The starting design was a nanobody directed at a lipoyl-binding domain-containing protein from Bacteroidota.

Target sequence: MEGNSTQAFKTIIIDNIKYKTTLTKKFMARKVYEPVDYNKVYSFIPGTIRKIFVKEGDRVKQGTNLLELEAMKMVNNIAAPIDGVVDRINVKTGDLVAKSFLLIELK

Starting nanobody: QVQLVESGGGLVQAGGSLRLSCVVSGSISSINAMGWYRQAPGKQRELVAAINSSGNTNYVDSVKGRFTISKDNAKKTVYLQMNSLKPEDTADYFCNLYSEDGGLLEVWGQGTQVTVSS

Here is the predicted structure of the unmutated complex.
């Protein structure tokens, strides 16, 4: 695991071993690599839904808190990535969700 | 202590079907949040299908209508039924469990290879 991550990244997956992260660069690479559907709000980590602040039909603005996702004792606020109307909420308070689970859809 | 073992992969012709199984063993009371992920050569691992603790499912767009995730809590097993397979479905398929039993726990299986030939 002595990876110098400055070059080709080695995604070595041995029973949940993770590589380093450069969040800003990864975010930019994802935008170039595949299209982003800003109307779909996903969990970026597995976790437990602690609180949902919106209802279907609510109008939200970019940055509005939609829900709290708790992982590893840390509460993550999941915010609307764009202005929109809450179309569908695919989770309930208390739900456990896997990574990349579709939490909320906007329209 | 909790282990996931995938099975059911193999070589299949395009248009064919496979059923993947992921058996959970160890000290865990239920399989509430699980997902199937895949990684093709040279690509990053991506979600294929997931099922949350309420039983709600979701799928990556490229597999909707062709793949179905389901679970059997009594057998501690999650399934991925893969129909109408395409060469672009070729990948290693991994299952993942998230559980709060005994604390916060995320477990990955070792994977099962699916190869779809034209």
């Amino acid at each position: 695991m002595e990876g110098n991550s400055t070059q080709a990244f080695k995604t070595i997956i041995i029973d949940n071993i993770k590589y380093k992260t450069t969040l800003t660069k990864k975010f930019m690479a994802r935008k170039v690599y595949e299209p982003v559907d800003y109307n779909k709000v996903y969990s970026f980590i597995p976790g437990t839904i602690r609180k949902i602040f919106v209802k279907e039909g609510d109008r939200v603005k970019q940055g509005t808190n939609l829900l709290e996702l708790e992982a590893m004792k840390m509460v993550n606020n999941i915010a609307a990535p764009i202005d929109g109307v809450v179309d569908r909420i695919n989770v309930k308070t208390g739900d456990l969700v896997a990574k990349s689970f579709l939490l909320i859809e906007l329209k | 202590q909790v282990q996931l073992v995938e099975s059911g992969g193999g070589l299949v012709q395009a248009g064919g079907s496979l059923r993947l199984s992921c058996v959970v063993s160890g000290s865990i009371s239920s399989i509430n949040a699980m997902g199937w992920y895949r990684q093709a050569p040279g690509k990053q691992r991506e979600l294929v299908a997931a099922i949350n603790s309420s039983g709600n499912t979701n799928y990556v767009d490229s597999v909707k209508g062709r793949f179905t995730i389901s679970k059997d809590n009594a057998k501690k097993t999650v399934y991925l039924q893969m129909n109408s397979l395409k060469p672009e479905d070729t990948a290693d398929y991994f299952c993942n469990l998230y559980s709060e039993d005994g604390g916060l726990l995320e477990v990955w299986g070792q994977g099962t290879q699916v190869t779809v030939s034209s």

Residues are numbered sequentially along each chain, not by an antibody scheme. All structures and binding changes here were computed, not measured.

The nanobody's CDR2 lay against the target's Asp95, Leu96, Val97 and Phe101, while CDR3 covered the patch around Pro46, Gly47 and Leu96. In the framework, Tyr37 hydrogen-bonded to the backbone of target Lys99, Leu47 rested on target Ser100, and Asp61 formed a salt bridge with target Lys40. Each variant was built on the working design, the best so far, and compared with it.

The first variant combined S53I and S99T. Binder Ser53 lay against target Leu96 and hydrogen-bonded to its backbone, while Ser99 only grazed that leucine. Predicted binding dropped. No reliable pose emerged, but isoleucine lacks serine's hydroxyl, so a lost hydrogen bond may have contributed.

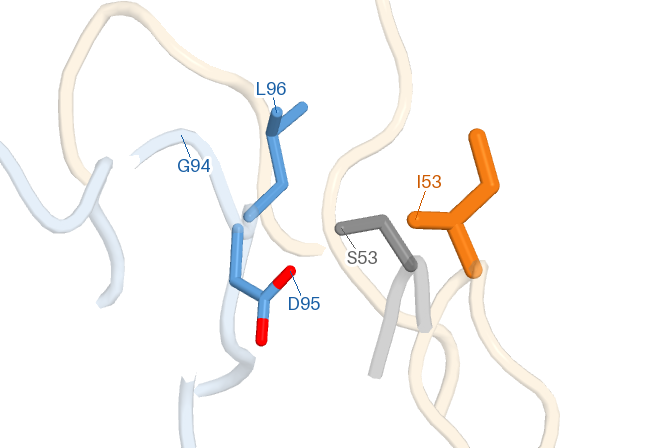
S53I overlaid on the earlier pose near target Gly94, Asp95 and Leu96, with the old side chain gray, the new one orange and target residues blue. Each close-up shows one of several predicted models, with close polar atoms joined by dashes; a bond that most other predictions lack is treated as absent in the text.

Next came N52K, N56Q and N58A in CDR2. Asn52 hydrogen-bonded to target Asp95 and touched Val97 and Phe101, Asn56 bonded to the backbone of target Asn90, and Asn58 leaned on target Phe101 and Leu102. Once these edits were made, the modelled interaction was undermined. The nanobody could not be placed with confidence, though alanine would plausibly cover less of that hydrophobic surface.

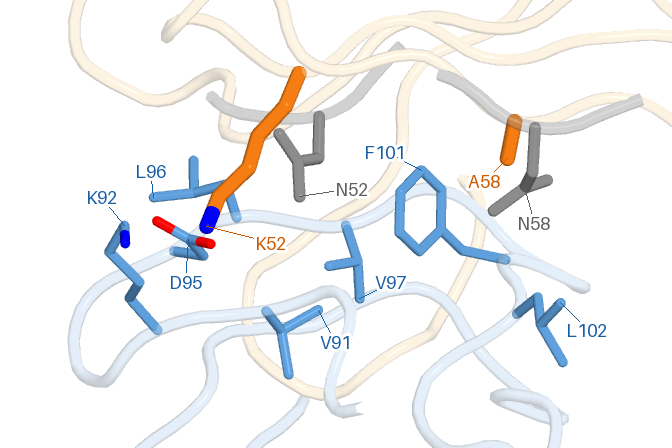
N52K and N58A on the earlier pose, near target Asp95, Val97, Phe101 and Leu102.

Another variant joined S53I to Y98R and S99Y. Besides changing the serines beside target Leu96, it replaced a tyrosine that lay across target Pro46, Gly47 and Leu96. Incorporating these edits reduced predicted affinity. The pose was uncertain, but arginine's charge seemed a poor match for that nonpolar patch.

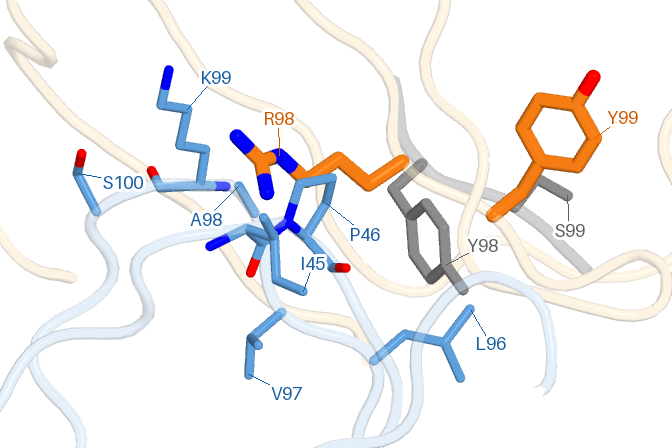
Y98R and S99Y on the earlier pose, near target Pro46, Leu96 and Val97.

Y98F and E100S then changed that tyrosine along with Glu100, which hydrogen-bonded to target Thr48, formed a salt bridge with Arg50 and touched Leu96. With this pair, predicted binding improved, and both were kept. Phe98 retained the tyrosine's contacts, while the new serine merely brushed target Leu96. The contacts did not explain the gain, but the salt bridge was apparently dispensable.

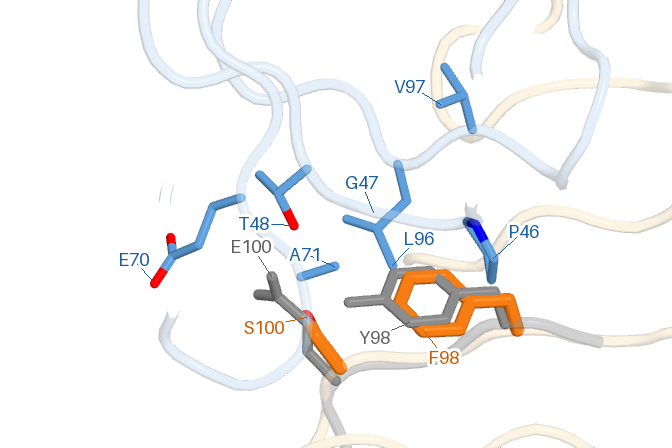
Y98F and E100S beside target Pro46, Gly47, Thr48 and Leu96.

F98S alone removed the ring lying on target Pro46, Gly47 and Leu96. Modelled binding improved over the working design, and the edit was carried forward. Serine made only light contact, but the pose shifted: binder Ala33 now reached target Ala98, Tyr37 settled against target Lys99, and Leu104 met target Pro46. The ring may have been holding these neighbors away from the surface.

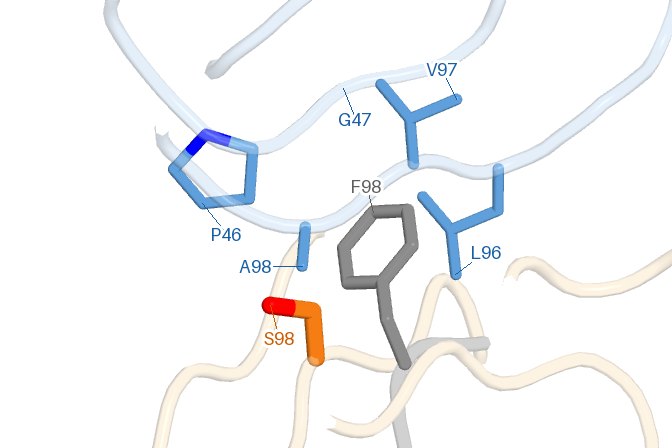
F98S beside target Pro46, Gly47, Leu96 and Ala98.

I31V shortened a CDR1 residue that just reached target Leu96. The predicted hold was neither tighter nor looser, so Ile31 stayed. Valine made the same faint contact, which suggested that the missing methyl group had contributed little. The pose moved, and binder Tyr37 stopped resting on target Lys99.

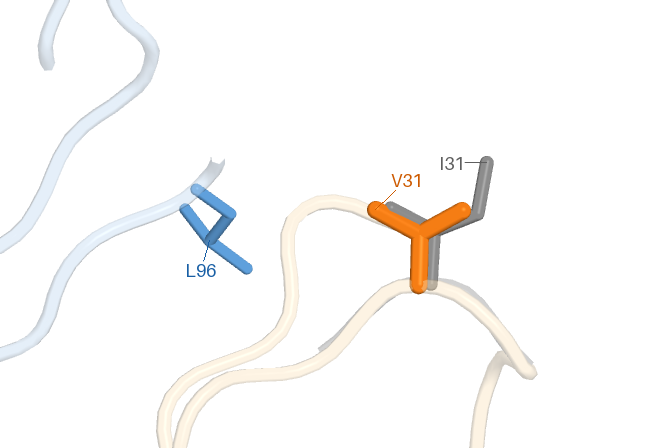
I31V beside target Leu96.

N52L and S54R replaced residues that each hydrogen-bonded to target Asp95, with Asn52 also touching Val97 and Phe101. Given these edits, predicted binding rose, and both entered the working design. Leu52 lay against target Asp95, Val97 and Phe101, while Arg54 formed a salt bridge with Asp95, despite sitting against the like-charged target Lys92. The pose shifted, costing Ser53 its hydrogen bonds to target Leu96 and Tyr37 its packing on Lys99. Hydrophobic contact and charge pairing together probably outweighed those losses.

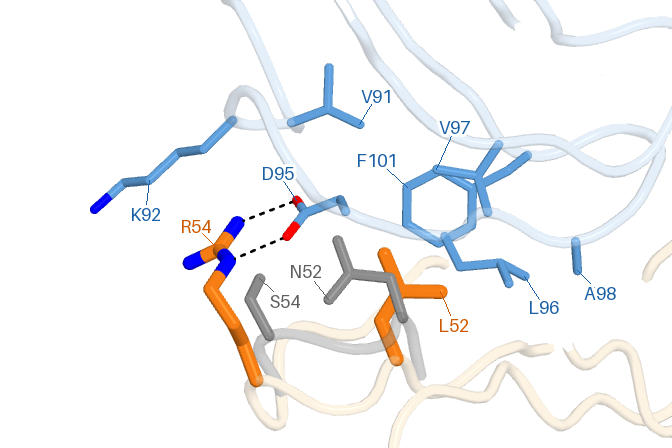
N52L and S54R among target Lys92, Asp95, Val97 and Phe101.

L52N, R54S and S100M reversed that pair, giving up the leucine's packing and the salt bridge, and enlarged a serine that skimmed target Leu96. The modelled interaction was severely undermined. Hydrogen bonds to target Asp95 returned, as did those from Ser53 to Leu96, and Met100 pressed on Leu96. These seemed poor compensation, although the methionine may also have been costly.

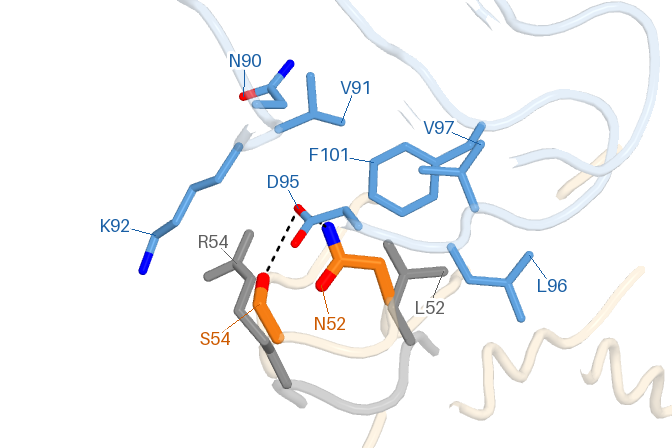
L52N and R54S among target Lys92, Asp95, Val97 and Phe101.

S98W, S99A and L104R altered CDR3, where Ser98 and Leu104 now rested on target Pro46 and Ser99 grazed Leu96. Incorporating them sharply reduced predicted affinity. No dependable pose was found. Tryptophan restored bulk where removing a ring had helped, and arginine put charge at a nonpolar contact, so either could have been responsible.

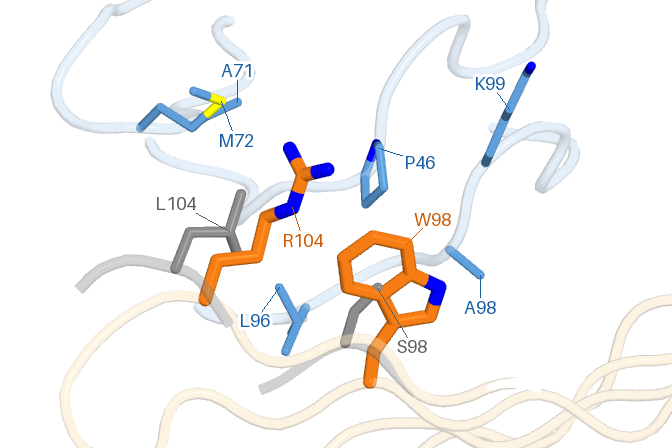
S98W and L104R near target Pro46, Met72, Leu96 and Ala98.

L52V and S99G trimmed the leucine on target Asp95, Val97 and Phe101 and the serine near Leu96. With them, predicted binding weakened greatly, and the placement became uncertain. Valine may have been too short to span its patch, or glycine may have made CDR3 too flexible.

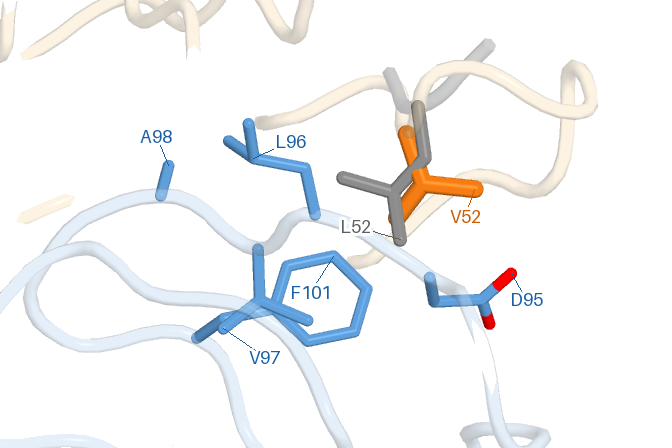
L52V on the earlier pose, near target Asp95, Val97 and Phe101.

M34I, at a residue with no steady target contact, was combined with L52N and R54S, which again removed the leucine on target Val97 and Phe101 and the arginine paired with Asp95. Modelled binding deteriorated versus the working design. Ile34 made no steady contact either, while the earlier CDR2 hydrogen bonds and the packing of Tyr37 on target Lys99 returned. A second loss with this reversal supported the value of Leu52 and Arg54 as a pair.

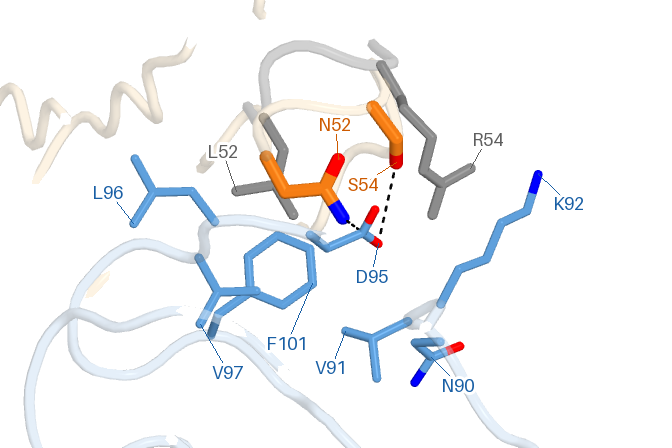
L52N and R54S near target Asn90, Asp95, Val97 and Phe101.

L104V shortened the leucine resting on target Pro46. The predicted hold was about as tight as before, and the working design was unchanged. Valine still reached the proline, suggesting that this contact tolerated different aliphatic shapes.

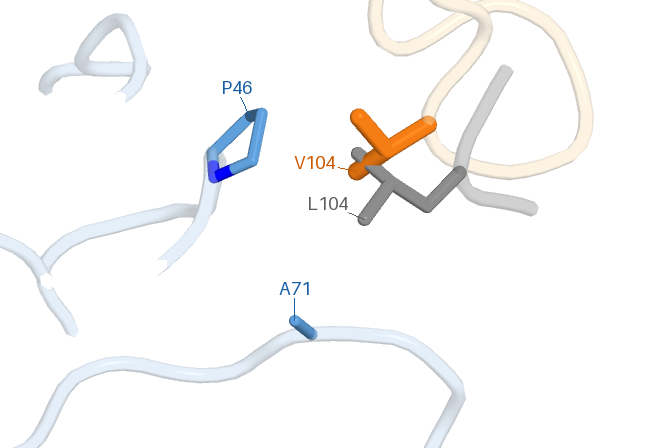
L104V near target Pro46 and Ala71.

I31W, L52T and R54A changed the isoleucine, by now seated on target Leu96, the leucine over Val97 and Phe101, and the arginine paired with Asp95. Predicted binding fell steeply. The model found no trustworthy arrangement. Alanine could not keep the salt bridge and threonine offered less hydrophobic surface, though the bulky tryptophan might also have interfered.

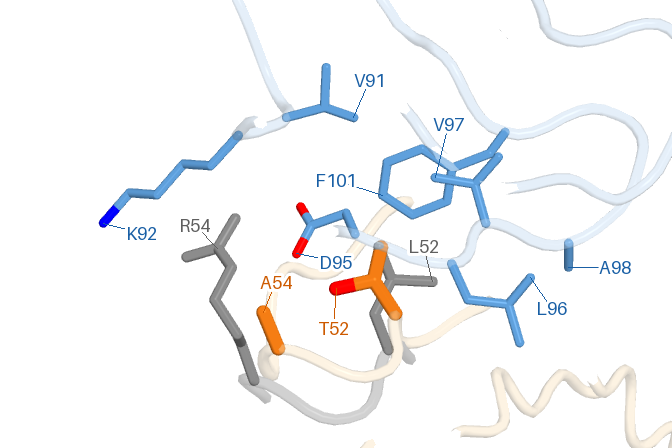
L52T and R54A near target Lys92, Asp95, Val97 and Phe101.

A50D, N58W and S99V followed. Binder Ala50 and Asn58 both touched target Phe101, with Asn58 also contacting Leu102 and hydrogen-bonding to its backbone, while Ser99 brushed Leu96. Once these edits were made, the computed interaction was much weaker and the pose unresolved. Burying aspartate against an aromatic ring would probably be costly, and tryptophan may not have fitted the asparagine's space.

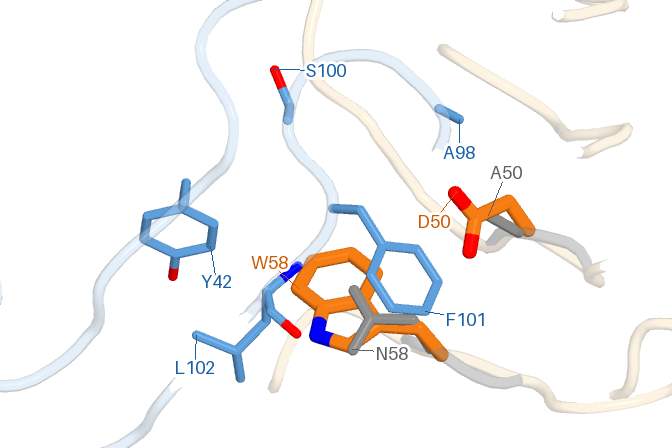
N58W and A50D on the earlier pose, near target Tyr42, Phe101 and Leu102.

S100G removed a binder side chain that scarcely touched target Leu96. It did not appreciably alter predicted affinity and was not adopted. Glycine stayed in faint contact. Binder Asn56 and Asp101 gained hydrogen bonds to target Asp95 and Thr48, respectively, but Ala33 left target Leu96, Leu104 left target Pro46, and binder Lys64 approached the like-charged target Lys40. These changes may have cancelled out.

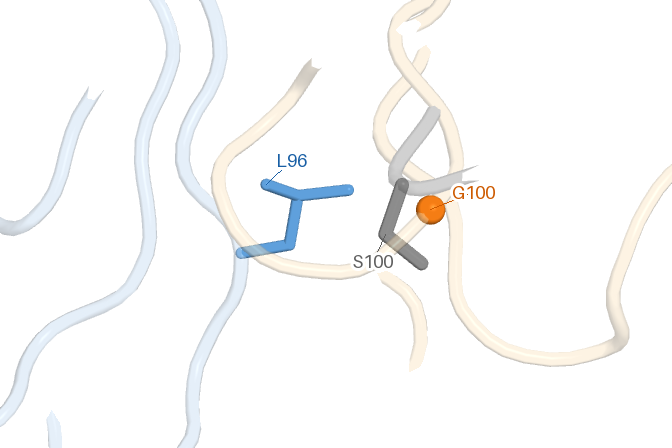
S100G beside target Leu96.

A50Y, N56F and E106D replaced the alanine on target Phe101, an asparagine lightly touching target Asn90, Asp95 and Phe101, and a glutamate skimming target Pro46 and Lys99. With these edits, predicted binding weakened markedly. No convincing pose was available to explain it, but the added rings may have crowded target Phe101.

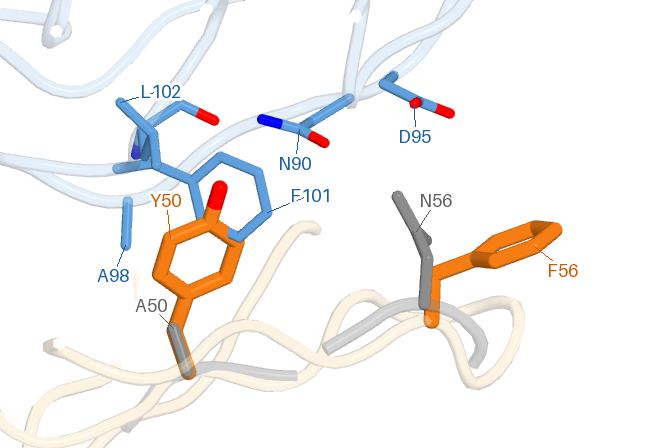
A50Y and N56F on the earlier pose, near target Asn90, Asp95 and Phe101.

N58W and L104R exchanged the asparagine at target Phe101 and Leu102 and the leucine on Pro46. Modelled binding deteriorated badly versus the working design, with no clear placement. Each edit had appeared in an earlier large loss, making both the added bulk and the added charge suspect, though neither was tested alone.

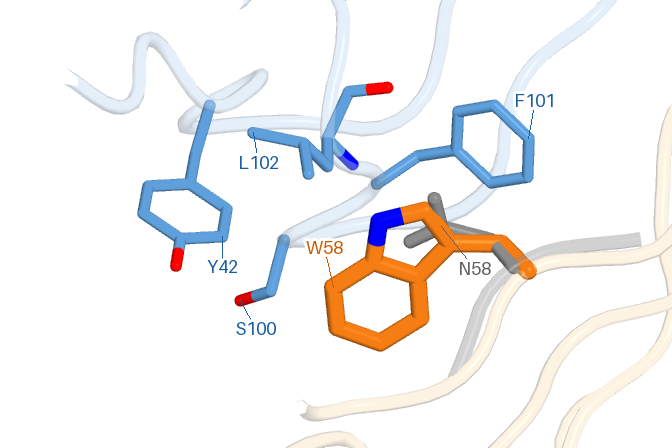
N58W on the earlier pose, near target Tyr42, Phe101 and Leu102.

I31L, S100L and L104I changed the isoleucine on target Leu96, the serine just reaching it, and the leucine on Pro46. The predicted hold became tighter, and all three were kept. Leu31 stayed on target Leu96, Leu100 lightly touched Thr48 and Leu96, and Ile104 covered Gly47 as well as Pro46. A better hydrophobic fit was a plausible reason, but no single edit could be credited.

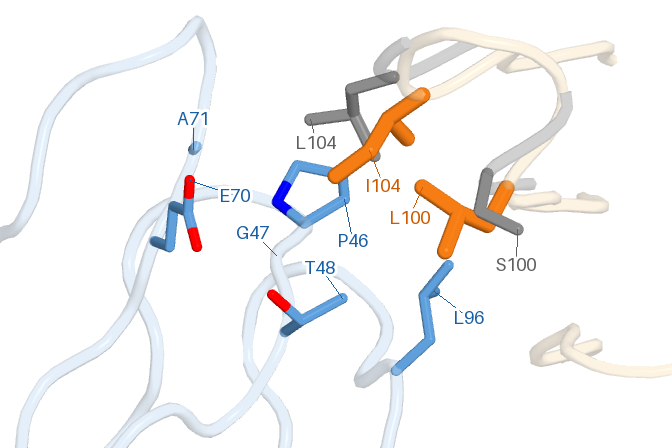
L104I and S100L near target Pro46, Gly47, Thr48 and Leu96.

S98T and E106L altered two binder residues that both rested on target Pro46. Given this pair, predicted binding dropped sharply, and both were discarded. The pose was again in doubt. Threonine's branch may have crowded a site suited to serine, or the glutamate may have mattered more than its contacts suggested.

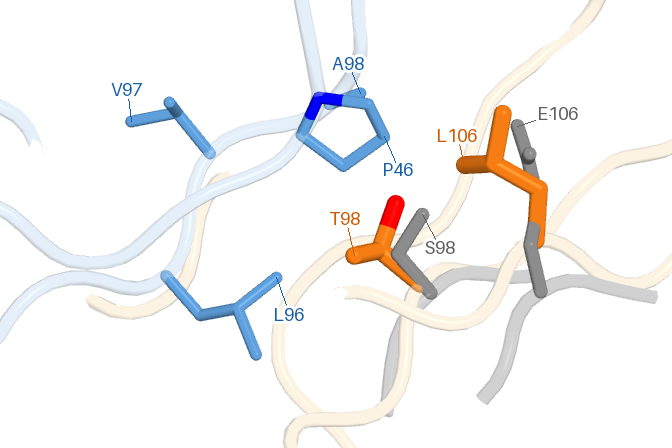
S98T and E106L on the earlier pose, near target Pro46, Leu96 and Ala98.

The best design overall carried I31L, N52L, S54R, Y98S, E100L and L104I. It was predicted to bind far better than the starting nanobody, with moderate confidence in its modelled interface.

Final nanobody: QVQLVESGGGLVQAGGSLRLSCVVSGSISSLNAMGWYRQAPGKQRELVAAILSRGNTNYVDSVKGRFTISKDNAKKTVYLQMNSLKPEDTADYFCNLSSLDGGILEVWGQGTQVTVSS

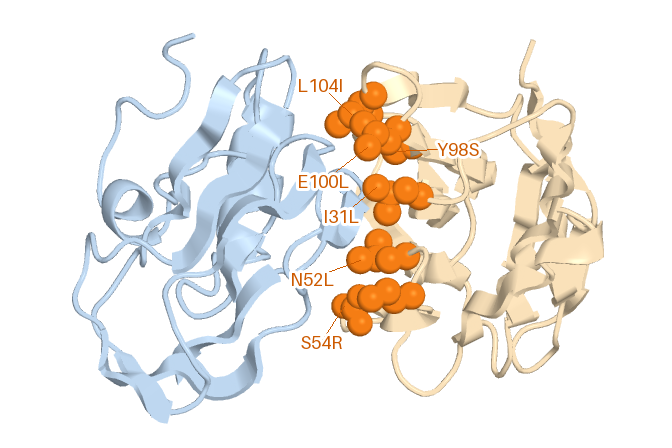
The final complex, with the target pale blue, the binder pale orange and side chains that differ from the start as orange spheres.

For this target, the predictions favored aliphatic side chains over its nonpolar surface: binder Leu31 on target Leu96, Ala33 along Leu96 to Ala98, Leu52 over Val97 and Phe101, and Ile104 on Pro46 and Gly47. Leu52 was favored in partnership with Arg54, whose positive charge met target Asp95. At binder position 98, small serine was preferred to phenylalanine, the clearest gain from a single edit, while position 100 did not need its salt bridge.

The favored design also retained binder Ala50 and Asn58 against target Phe101, hydrogen bonds from Tyr37, Asn56 and Asn58 to the target backbone, the salt bridge from Asp61 to target Lys40, and Glu106 on target Pro46. The predictions argued against bulk or charge at binder positions 50 and 98, tryptophan at 58, arginine at 104, shortening Leu52, and replacing Ser99. Those edits were always made alongside others, so they are risks to avoid rather than proven causes of the predicted losses.